# Side-chain substitutions in a minibinder for a bacterial ABC transporter-related protein

The target is a bacterial ABC transporter-related protein.

Target sequence: MARVVVQNVKKYFGNVKALDGIDISIEEGSFVVLLGPSGCGKTTLMRCISGLEKLTEGEILFDGKNITNLAPKDRNVAMVFQSYAVWPHMKVKENIAYPLKLKKVPKKEIEERVRWASDLLHISELLDRYPSQLSGGQRQRVAVARAIVHKPRVLLMDEPLSNLDALLRIKMRSELRKLHEQVKVTTIYVTHDQTEAMTMGDKIAVMNAGKIIQYGSPEEIYKAPRTLFVAGFVGSPQMNFLPMKVISHKDKFFAEGFGLQIPLKKDPGIESVIVGIRPEHISVEKRQDSIGFEASVYFVEKLMSETVIHLSVADDKKIVVKVPGDVSFKESQLVQVHLDLPFIHIFNPVTEERIEF

Starting binder sequence: MKMTKEELREKVSVIINAIEEHGLIEYAEELEEVIDLADEQGVDVEYPRLLVDYYKDIVENEELTKEEMKKLARKFIDGLYVILLYQ

Predicted starting complex, target first:
Amino acid sequence: MARVVVQNVKKYFGNVKALDGIDISIEEGSFVVLLGPSGCGKTTLMRCISGLEKLTEGEILFDGKNITNLAPKDRNVAMVFQSYAVWPHMKVKENIAYPLKLKKVPKKEIEERVRWASDLLHISELLDRYPSQLSGGQRQRVAVARAIVHKPRVLLMDEPLSNLDALLRIKMRSELRKLHEQVKVTTIYVTHDQTEAMTMGDKIAVMNAGKIIQYGSPEEIYKAPRTLFVAGFVGSPQMNFLPMKVISHKDKFFAEGFGLQIPLKKDPGIESVIVGIRPEHISVEKRQDSIGFEASVYFVEKLMSETVIHLSVADDKKIVVKVPGDVSFKESQLVQVHLDLPFIHIFNPVTEERIEF
Amino acid sequence: MKMTKEELREKVSVIINAIEEHGLIEYAEELEEVIDLADEQGVDVEYPRLLVDYYKDIVENEELTKEEMKKLARKFIDGLYVILLYQ
Repeated sequence: MARVVVQNVKKYFGNVKALDGIDISIEEGSFVVLLGPSGCGKTTLMRCISGLEKLTEGEILFDGKNITNLAPKDRNVAMVFQSYAVWPHMKVKENIAYPLKLKKVPKKEIEERVRWASDLLHISELLDRYPSQLSGGQRQRVAVARAIVHKPRVLLMDEPLSNLDALLRIKMRSELRKLHEQVKVTTIYVTHDQTEAMTMGDKIAVMNAGKIIQYGSPEEIYKAPRTLFVAGFVGSPQMNFLPMKVISHKDKFFAEGFGLQIPLKKDPGIESVIVGIRPEHISVEKRQDSIGFEASVYFVEKLMSETVIHLSVADDKKIVVKVPGDVSFKESQLVQVHLDLPFIHIFNPVTEERIEF
Repeated sequence: MKMTKEELREKVSVIINAIEEHGLIEYAEELEEVIDLADEQGVDVEYPRLLVDYYKDIVENEELTKEEMKKLARKFIDGLYVILLYQ
């Protein structure tokens, strides 16, 4: 396993700045998730770390050694691809052995390592089969076994669960995390799925437009989003954003709009703010340190363990509430809802950065 | 024509990006030319050649929807990256 340092990394494809100044330090043995929308640069960064794409500017270091100009084969990395890239004309054992065969590892050692990797991934009974005889989850395990068989310093995973159905995806998330706890290889995991990031990552790098917007633990990303982008990207349903004016009365400050008046702990120093609050921090029951308001039910989504309520407030603004359990509301019903004041976020509408109180 | 290994990798990268943008069928013959040049320069092309032959057979023997063709292109691109990663 290796500590990975990315220093001022840029990657341009002509006029497209796919990466535009990336700085990140990934601790050895950690599971780090790169999270962001399509085109944010997450896959490009992974390809640059592997050497499959050449940097335009910057450096990449493994344990302090500059590996920027090494060919991919000399970096001792492995990858698991979105499509798994398992060779259909070869048996499972031959697929797993592929990296070792190319490095001309002795046949006896290949057999030992293939057994070791297949035992870890619970596919030892499948070694003589072809990929066409396997389920999607079994093919994914073959790709992972191939990736770990040569004991890489860094394991790179490119949306490895995107082709699996929902139930299998849940199972494979836990299995990949468990595997990491056993092998402890430094892992860089690329996904657009926040559930994967929040459940699997030791740290999450939220990326957009070729930059890292925020890097931190799942708790930090969820509870203390640095910008509107991070706040809106993480959490389901999306955080509510309420553009509001700042008013003052007798040295106290409030955010006002949509028939709401929300107390602020101090002068934010600007005339307008964006108030953010997650759907799960709005309740249908009065709570300590909450502010109540009346809203009209627009639409209700009943999910098995929770209910998502879409409300209309003044000026036809929509607010989303998420409550536990199966709760019934009728369309156009007036309801009393409560914002949990400790969970309110305040953003500068110009800089889009969160204001600390 | 003779190329450095770096020039070969760059040519393959251009082809991969074109396949991502425009589709597999249009570029399979171009990749075969690159594989032939790599073979002439002593690069081990056994697996690259098998990969190209396999996916060409699928395209020639099956009628594919636009979505199926995109999935095939992704598999082809990822396969090329596996090859580039270990060579």

All structures and binding effects described here are computed predictions rather than measurements.

## L85E

The first substitution puts glutamate in place of L85, on binder helix 4. The leucine rests against target A78 and M79, and its backbone hydrogen-bonds to that of target K73.

Predicted affinity is lower, so the starting design remains the incumbent. Glutamate reaches the backbone of target M79 but gives up A78 and K73. Despite new contacts on helix 3, binder Y86 also parts from target H150. A carboxylate probably pays too much to shed water in this nonpolar spot.

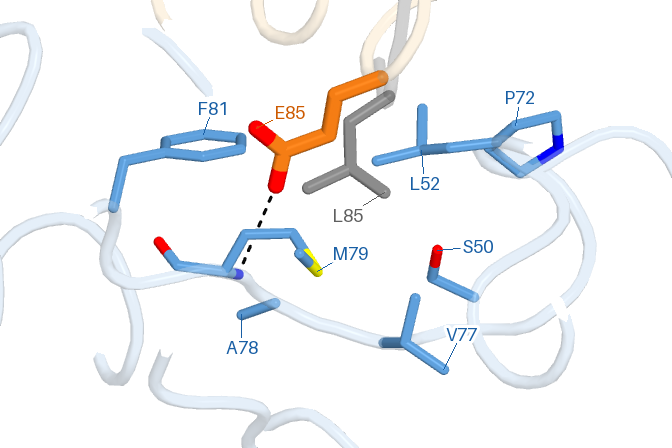
L85E, with the old side chain in gray, the new one in orange, and target residues including L52, A78 and M79 in blue. Here and below, any dashes link polar atoms that lie close in one sampled model; some don't hold up in repeat predictions, and the text doesn't count them.

## L85R

Arginine now replaces the same leucine, bringing a long cation toward target A78 and M79.

The change is predicted to be severely damaging, and no reliable binding pose emerges. With both charges disfavored, the site appears to prefer hydrocarbon, and arginine's length may add crowding.

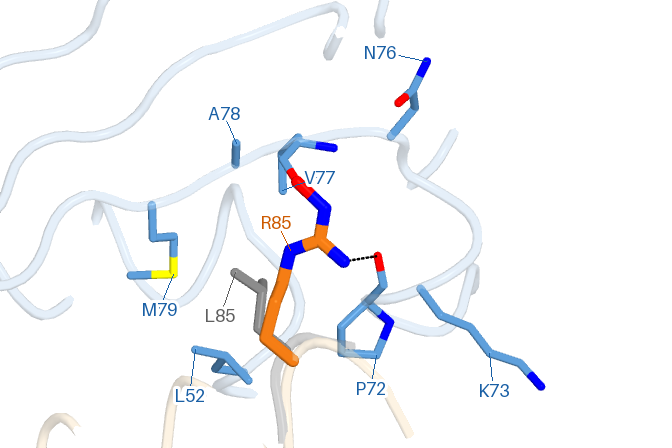
L85R beside target K73, A78 and M79.

## Y86F

Y86, on binder helix 4, lies against target Y98, P99 and H150 and hydrogen-bonds to the histidine. Phenylalanine removes only its hydroxyl.

The variant is inferior by the score. The ring keeps target Y98 and P99 but trades H150 for L102, while binder V82 loses touch with target Y98. The hydroxyl may help seat the ring in this design.

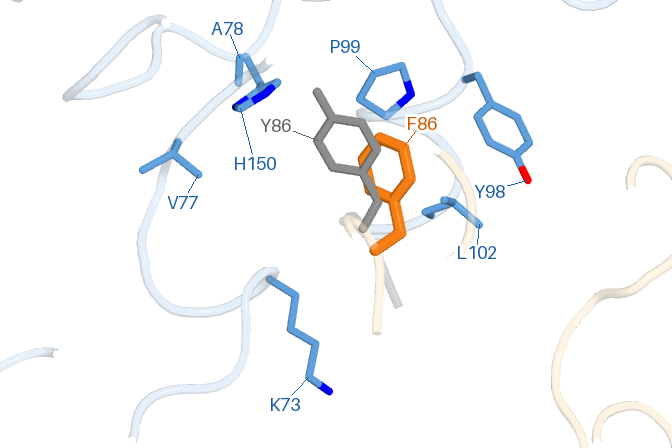
Y86F among target Y98, P99, L102 and H150.

## V82R

This variant introduces arginine at V82, a helix 4 residue nestled among target F81, W87, Y98 and R146.

Predicted affinity is far lower, and the binder cannot be placed with confidence. A largely aromatic recess that fits valine probably lacks room for arginine, whose charge would also face target R146.

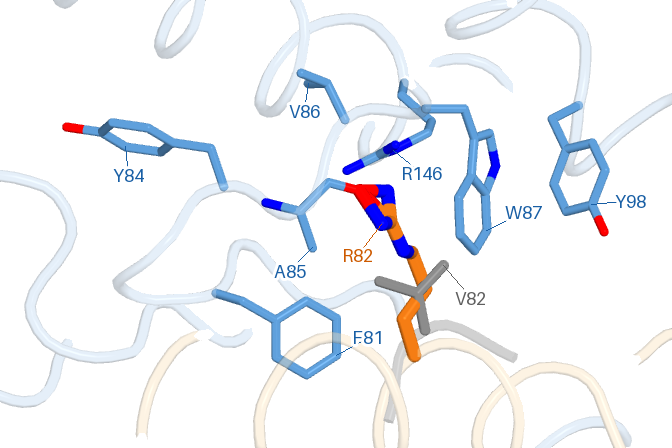
V82R with target F81, W87, Y98 and R146.

## L50F/L85E/Y86K

Binder L50, which touches target H89 from helix 3, becomes phenylalanine. On helix 4, glutamate replaces L85 beside target A78 and M79, and lysine replaces Y86 beside target Y98, P99 and H150.

By the score, the combination is greatly inferior, and its pose is uncertain. Charging neighboring nonpolar contacts is a plausible cause, although the effect of L50F cannot be separated.

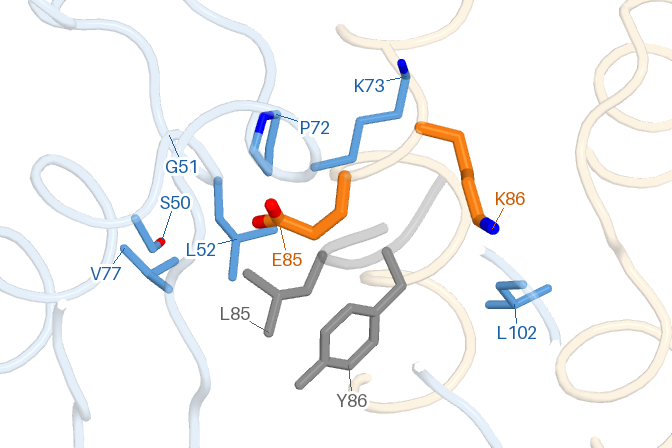
Y86K and L85E laid onto the incumbent's pose, near target L52, K73 and L102.

## D78F

On binder helix 4, D78 contacts target F81 and hydrogen-bonds to both the backbone and side chain of target S83. Here it becomes phenylalanine.

The substitution is predicted to be highly damaging, leaving no dependable model of the complex. A phenyl ring cannot reproduce those hydrogen bonds, which likely help position the helix.

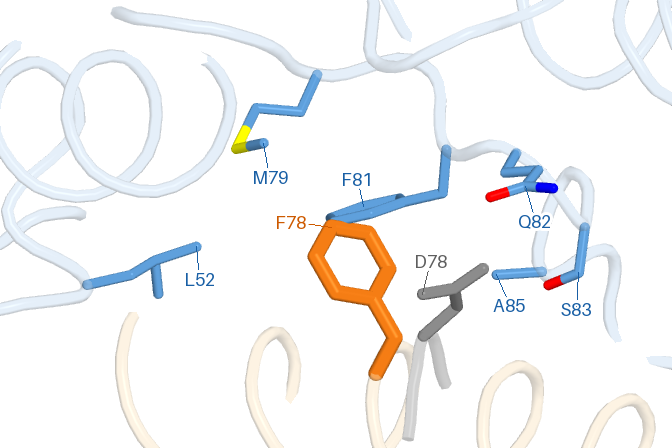
D78F superimposed on the incumbent's pose, with target F81, Q82 and S83.

## Y47L/K75M/Y86Q

Leucine replaces Y47, which meets target M90 and Y98 from helix 3. On helix 4, methionine replaces K75 next to target S83, and glutamine replaces Y86 against target Y98, P99 and H150.

Predicted affinity is much lower, with no well-defined pose. Removing aromatic rings around target Y98 could explain this, but no single substitution can be blamed.

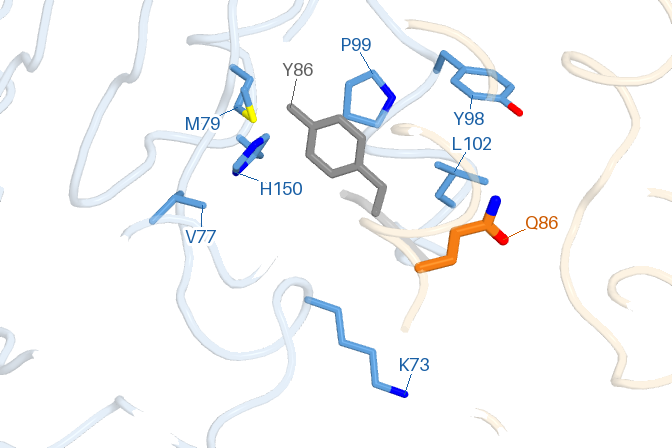
Y86Q near target Y98, P99 and H150.

## E6T/R74L/L85R

Binder E6, on helix 1, forms a salt bridge with target K54, while binder R74, on helix 4, sits near the like-charged target R47. They become threonine and leucine, alongside L85R at the contact with target A78 and M79.

This variant is far inferior by the score and yields no trustworthy pose. L85R alone has a similar outcome, so any relief of repulsion by R74L seems insufficient to rescue it.

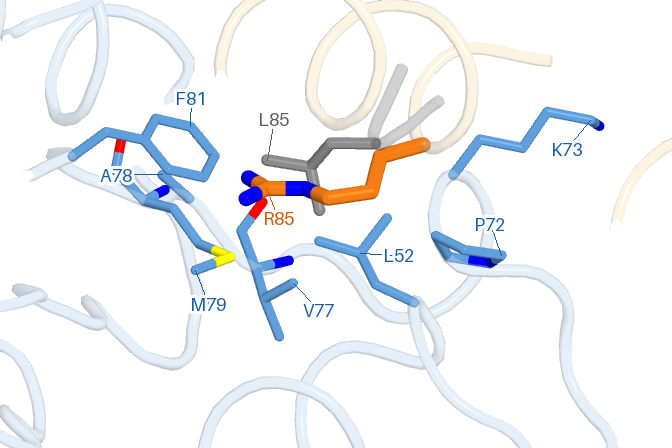
L85R overlaid on the incumbent's pose, among target L52, A78 and M79.

## S13T/E20W/R74F

On binder helix 1, S13 grazes target E53 and E20 forms a salt bridge with target R47. They become threonine and tryptophan, while binder R74, also near R47, becomes phenylalanine.

Together the substitutions are predicted to be very damaging, and the binding geometry is unresolved. Losing the ion pair and adding bulky rings may both contribute.

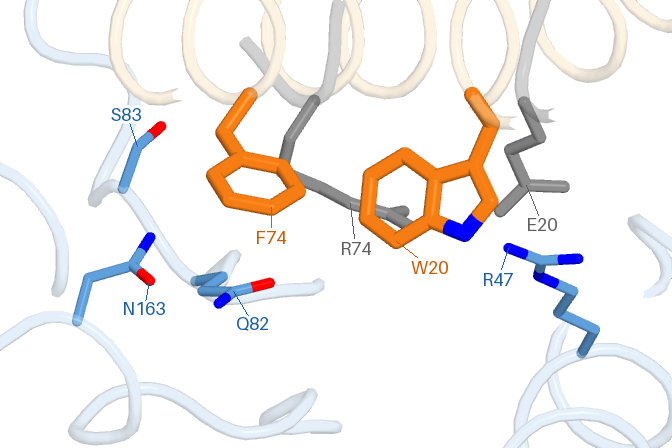
R74F and E20W with target R47, Q82, S83 and N163.

## L85A

Alanine shortens binder L85, the contact with target A78 and M79, without adding charge.

Predicted affinity is lower. Alanine retains only target M79, and binder Y86 loses its hydrogen bond to target H150. Taken with the charged variants, this suggests that the site rewards nonpolar bulk of about leucine's size.

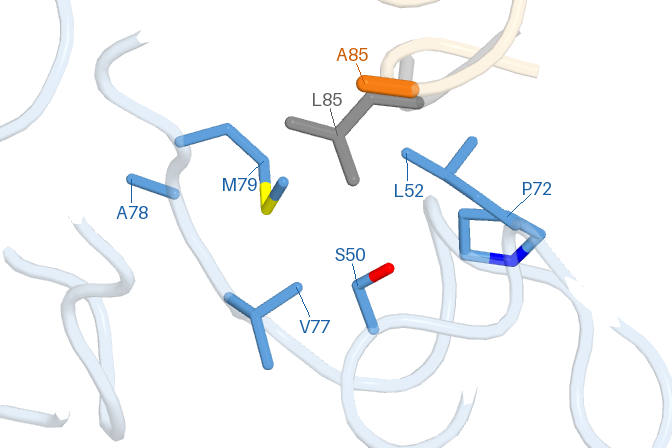
L85A beside target L52, A78 and M79.

## Y81G/L84V/Y86F

Binder Y81 lies against target R47, L52 and F81 and hydrogen-bonds to R47; its helix 4 neighbor L84 brushes target L52 and P72. They become glycine and valine, accompanied by Y86F beside target H150.

The result is much inferior by the score, with no credible pose. Y86F alone costs less, which points to the added substitutions or their combination. Glycine is a reasonable suspect, since it removes a broad contact and tends to destabilize helices.

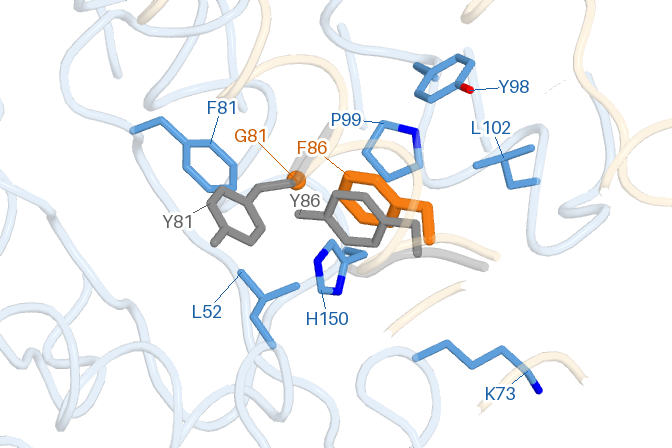
Y86F and Y81G with target L52, F81, Y98 and H150.

## Y86K

Lysine alone replaces binder Y86, the ring adjoining target Y98, P99 and H150.

Predicted affinity is far lower, and no convincing complex forms. Since phenylalanine is less costly, the ring probably matters beyond its hydroxyl. This substitution could by itself account for the outcome of L50F/L85E/Y86K.

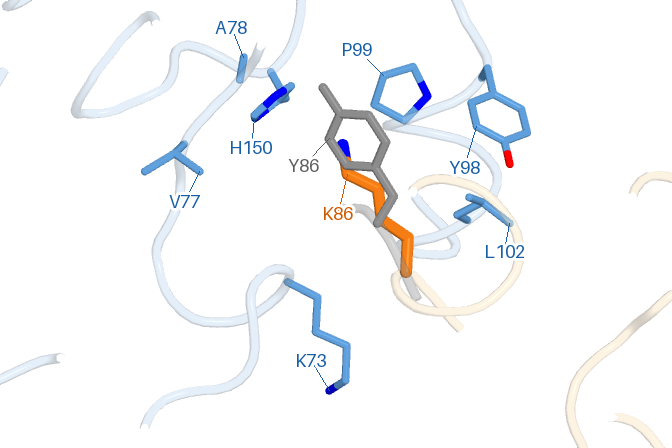
Y86K placed on the incumbent's pose, near target Y98, P99 and H150.

## I83M

I83, on binder helix 4, leans on target W87. Methionine offers a longer, unbranched side chain that is still nonpolar.

The substitution is predicted to be advantageous, and this variant becomes the incumbent. Methionine itself only skims target Y98, but binder D44, P48 and L51 gain contacts with target L102, W87 and P88, respectively. Its flexibility may let helix 3 settle closer. Binder Y86 loses its hydrogen bond to target H150, so that bond appears dispensable here.

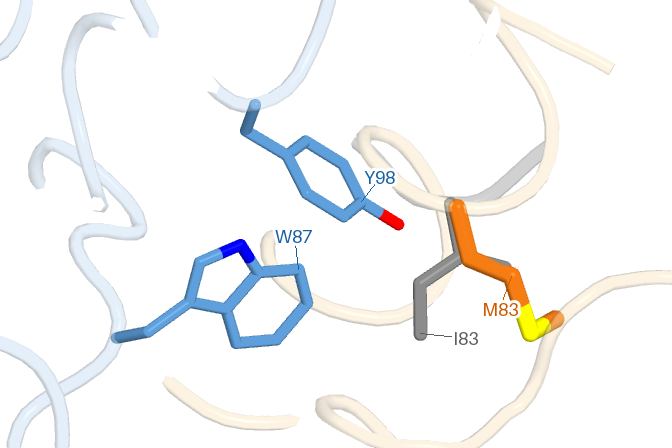
I83M with target W87 and Y98.

## Y47D

In the I83M incumbent, Y47 on helix 3 contacts target W87, M90 and Y98 and hydrogen-bonds to target K101. Aspartate takes its place.

The variant is inferior by the score and is not carried forward. Aspartate keeps target M90 and Y98, pairs with K101 and hydrogen-bonds to H89, but loses W87. The new polar interactions apparently do not repay the loss of the ring in this pose.

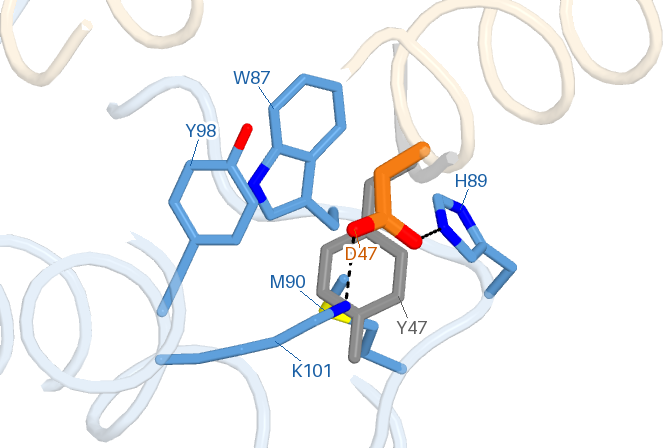
Y47D among target W87, H89, M90, Y98 and K101.

## M3L/Y47D/L50P

Again on the I83M incumbent, Y47D removes the ring beside target W87, M90 and Y98. Proline replaces binder L50, which touches target H89, and leucine replaces binder M3, a loop residue without a consistent target contact.

Predicted affinity is higher, making this the incumbent. The pose shifts, and binder D47 and P50 make only glancing contacts. On helix 2, E30 gains a salt bridge with target R47 and L37 meets target L52, although E33 approaches the like-charged target E53. Helix 1 releases target P72 and E53, and binder D44 leaves target L102.

Proline may reshape helix 3 and favor an orientation that depends less on the tyrosine. Neither L50P nor M3L is examined alone, however, so the gain belongs to the combination.

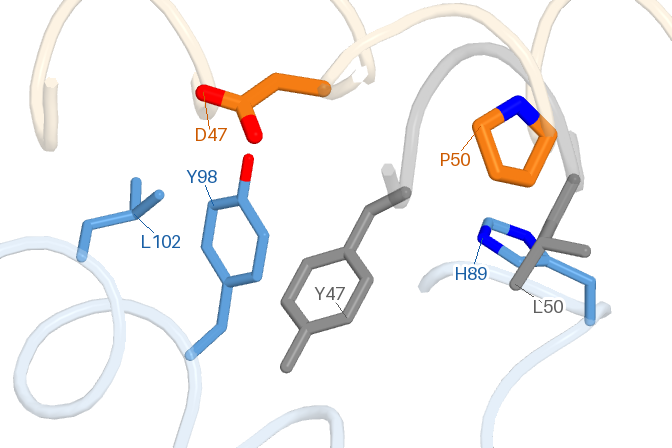
Y47D and L50P, with the old binder laid onto the new pose, near target H89, Y98 and L102.

## What the predictions favor

The best design overall is M3L/Y47D/L50P/I83M. It is far superior to the start by the score, and its interface is modelled with confidence.

Final binder sequence: MKLTKEELREKVSVIINAIEEHGLIEYAEELEEVIDLADEQGVDVEDPRPLVDYYKDIVENEELTKEEMKKLARKFIDGLYVMLLYQ

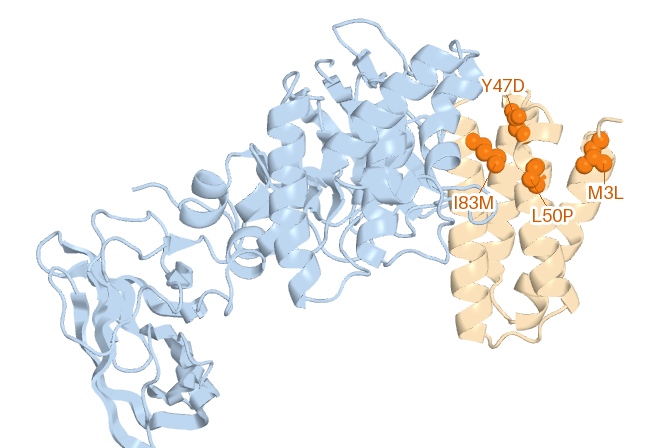
The whole final complex, with the target in pale blue, the binder in pale orange and side chains that differ from the start as orange spheres.

The predictions favor an interface carried by binder helix 4. Position 78 suits a small hydrogen-bond acceptor for target S83, and position 82 a compact nonpolar residue against target F81, W87 and R146. Position 85 prefers leucine-sized hydrocarbon beside target M79, and position 86 an aromatic ring, preferably tyrosine, near target P99 and H150. Tyrosine at 81 spans target R47, L52 and F81, though its importance is not isolated. At 83, methionine is preferred to isoleucine.

The periphery seems more adaptable. Helix 3 covers target W87, P88 and H89, while acidic partners for target R47 and K54 come from helix 1 at the start and from E30 and E40 of helix 2 in the best design. Aspartate at binder position 47 is favored only in company with M3L and L50P. The changes to avoid, by these predictions, lie mainly on helix 4: positive charge at 82 or 86, either charge or a shortened side chain at 85, and a bulky nonpolar ring at 78.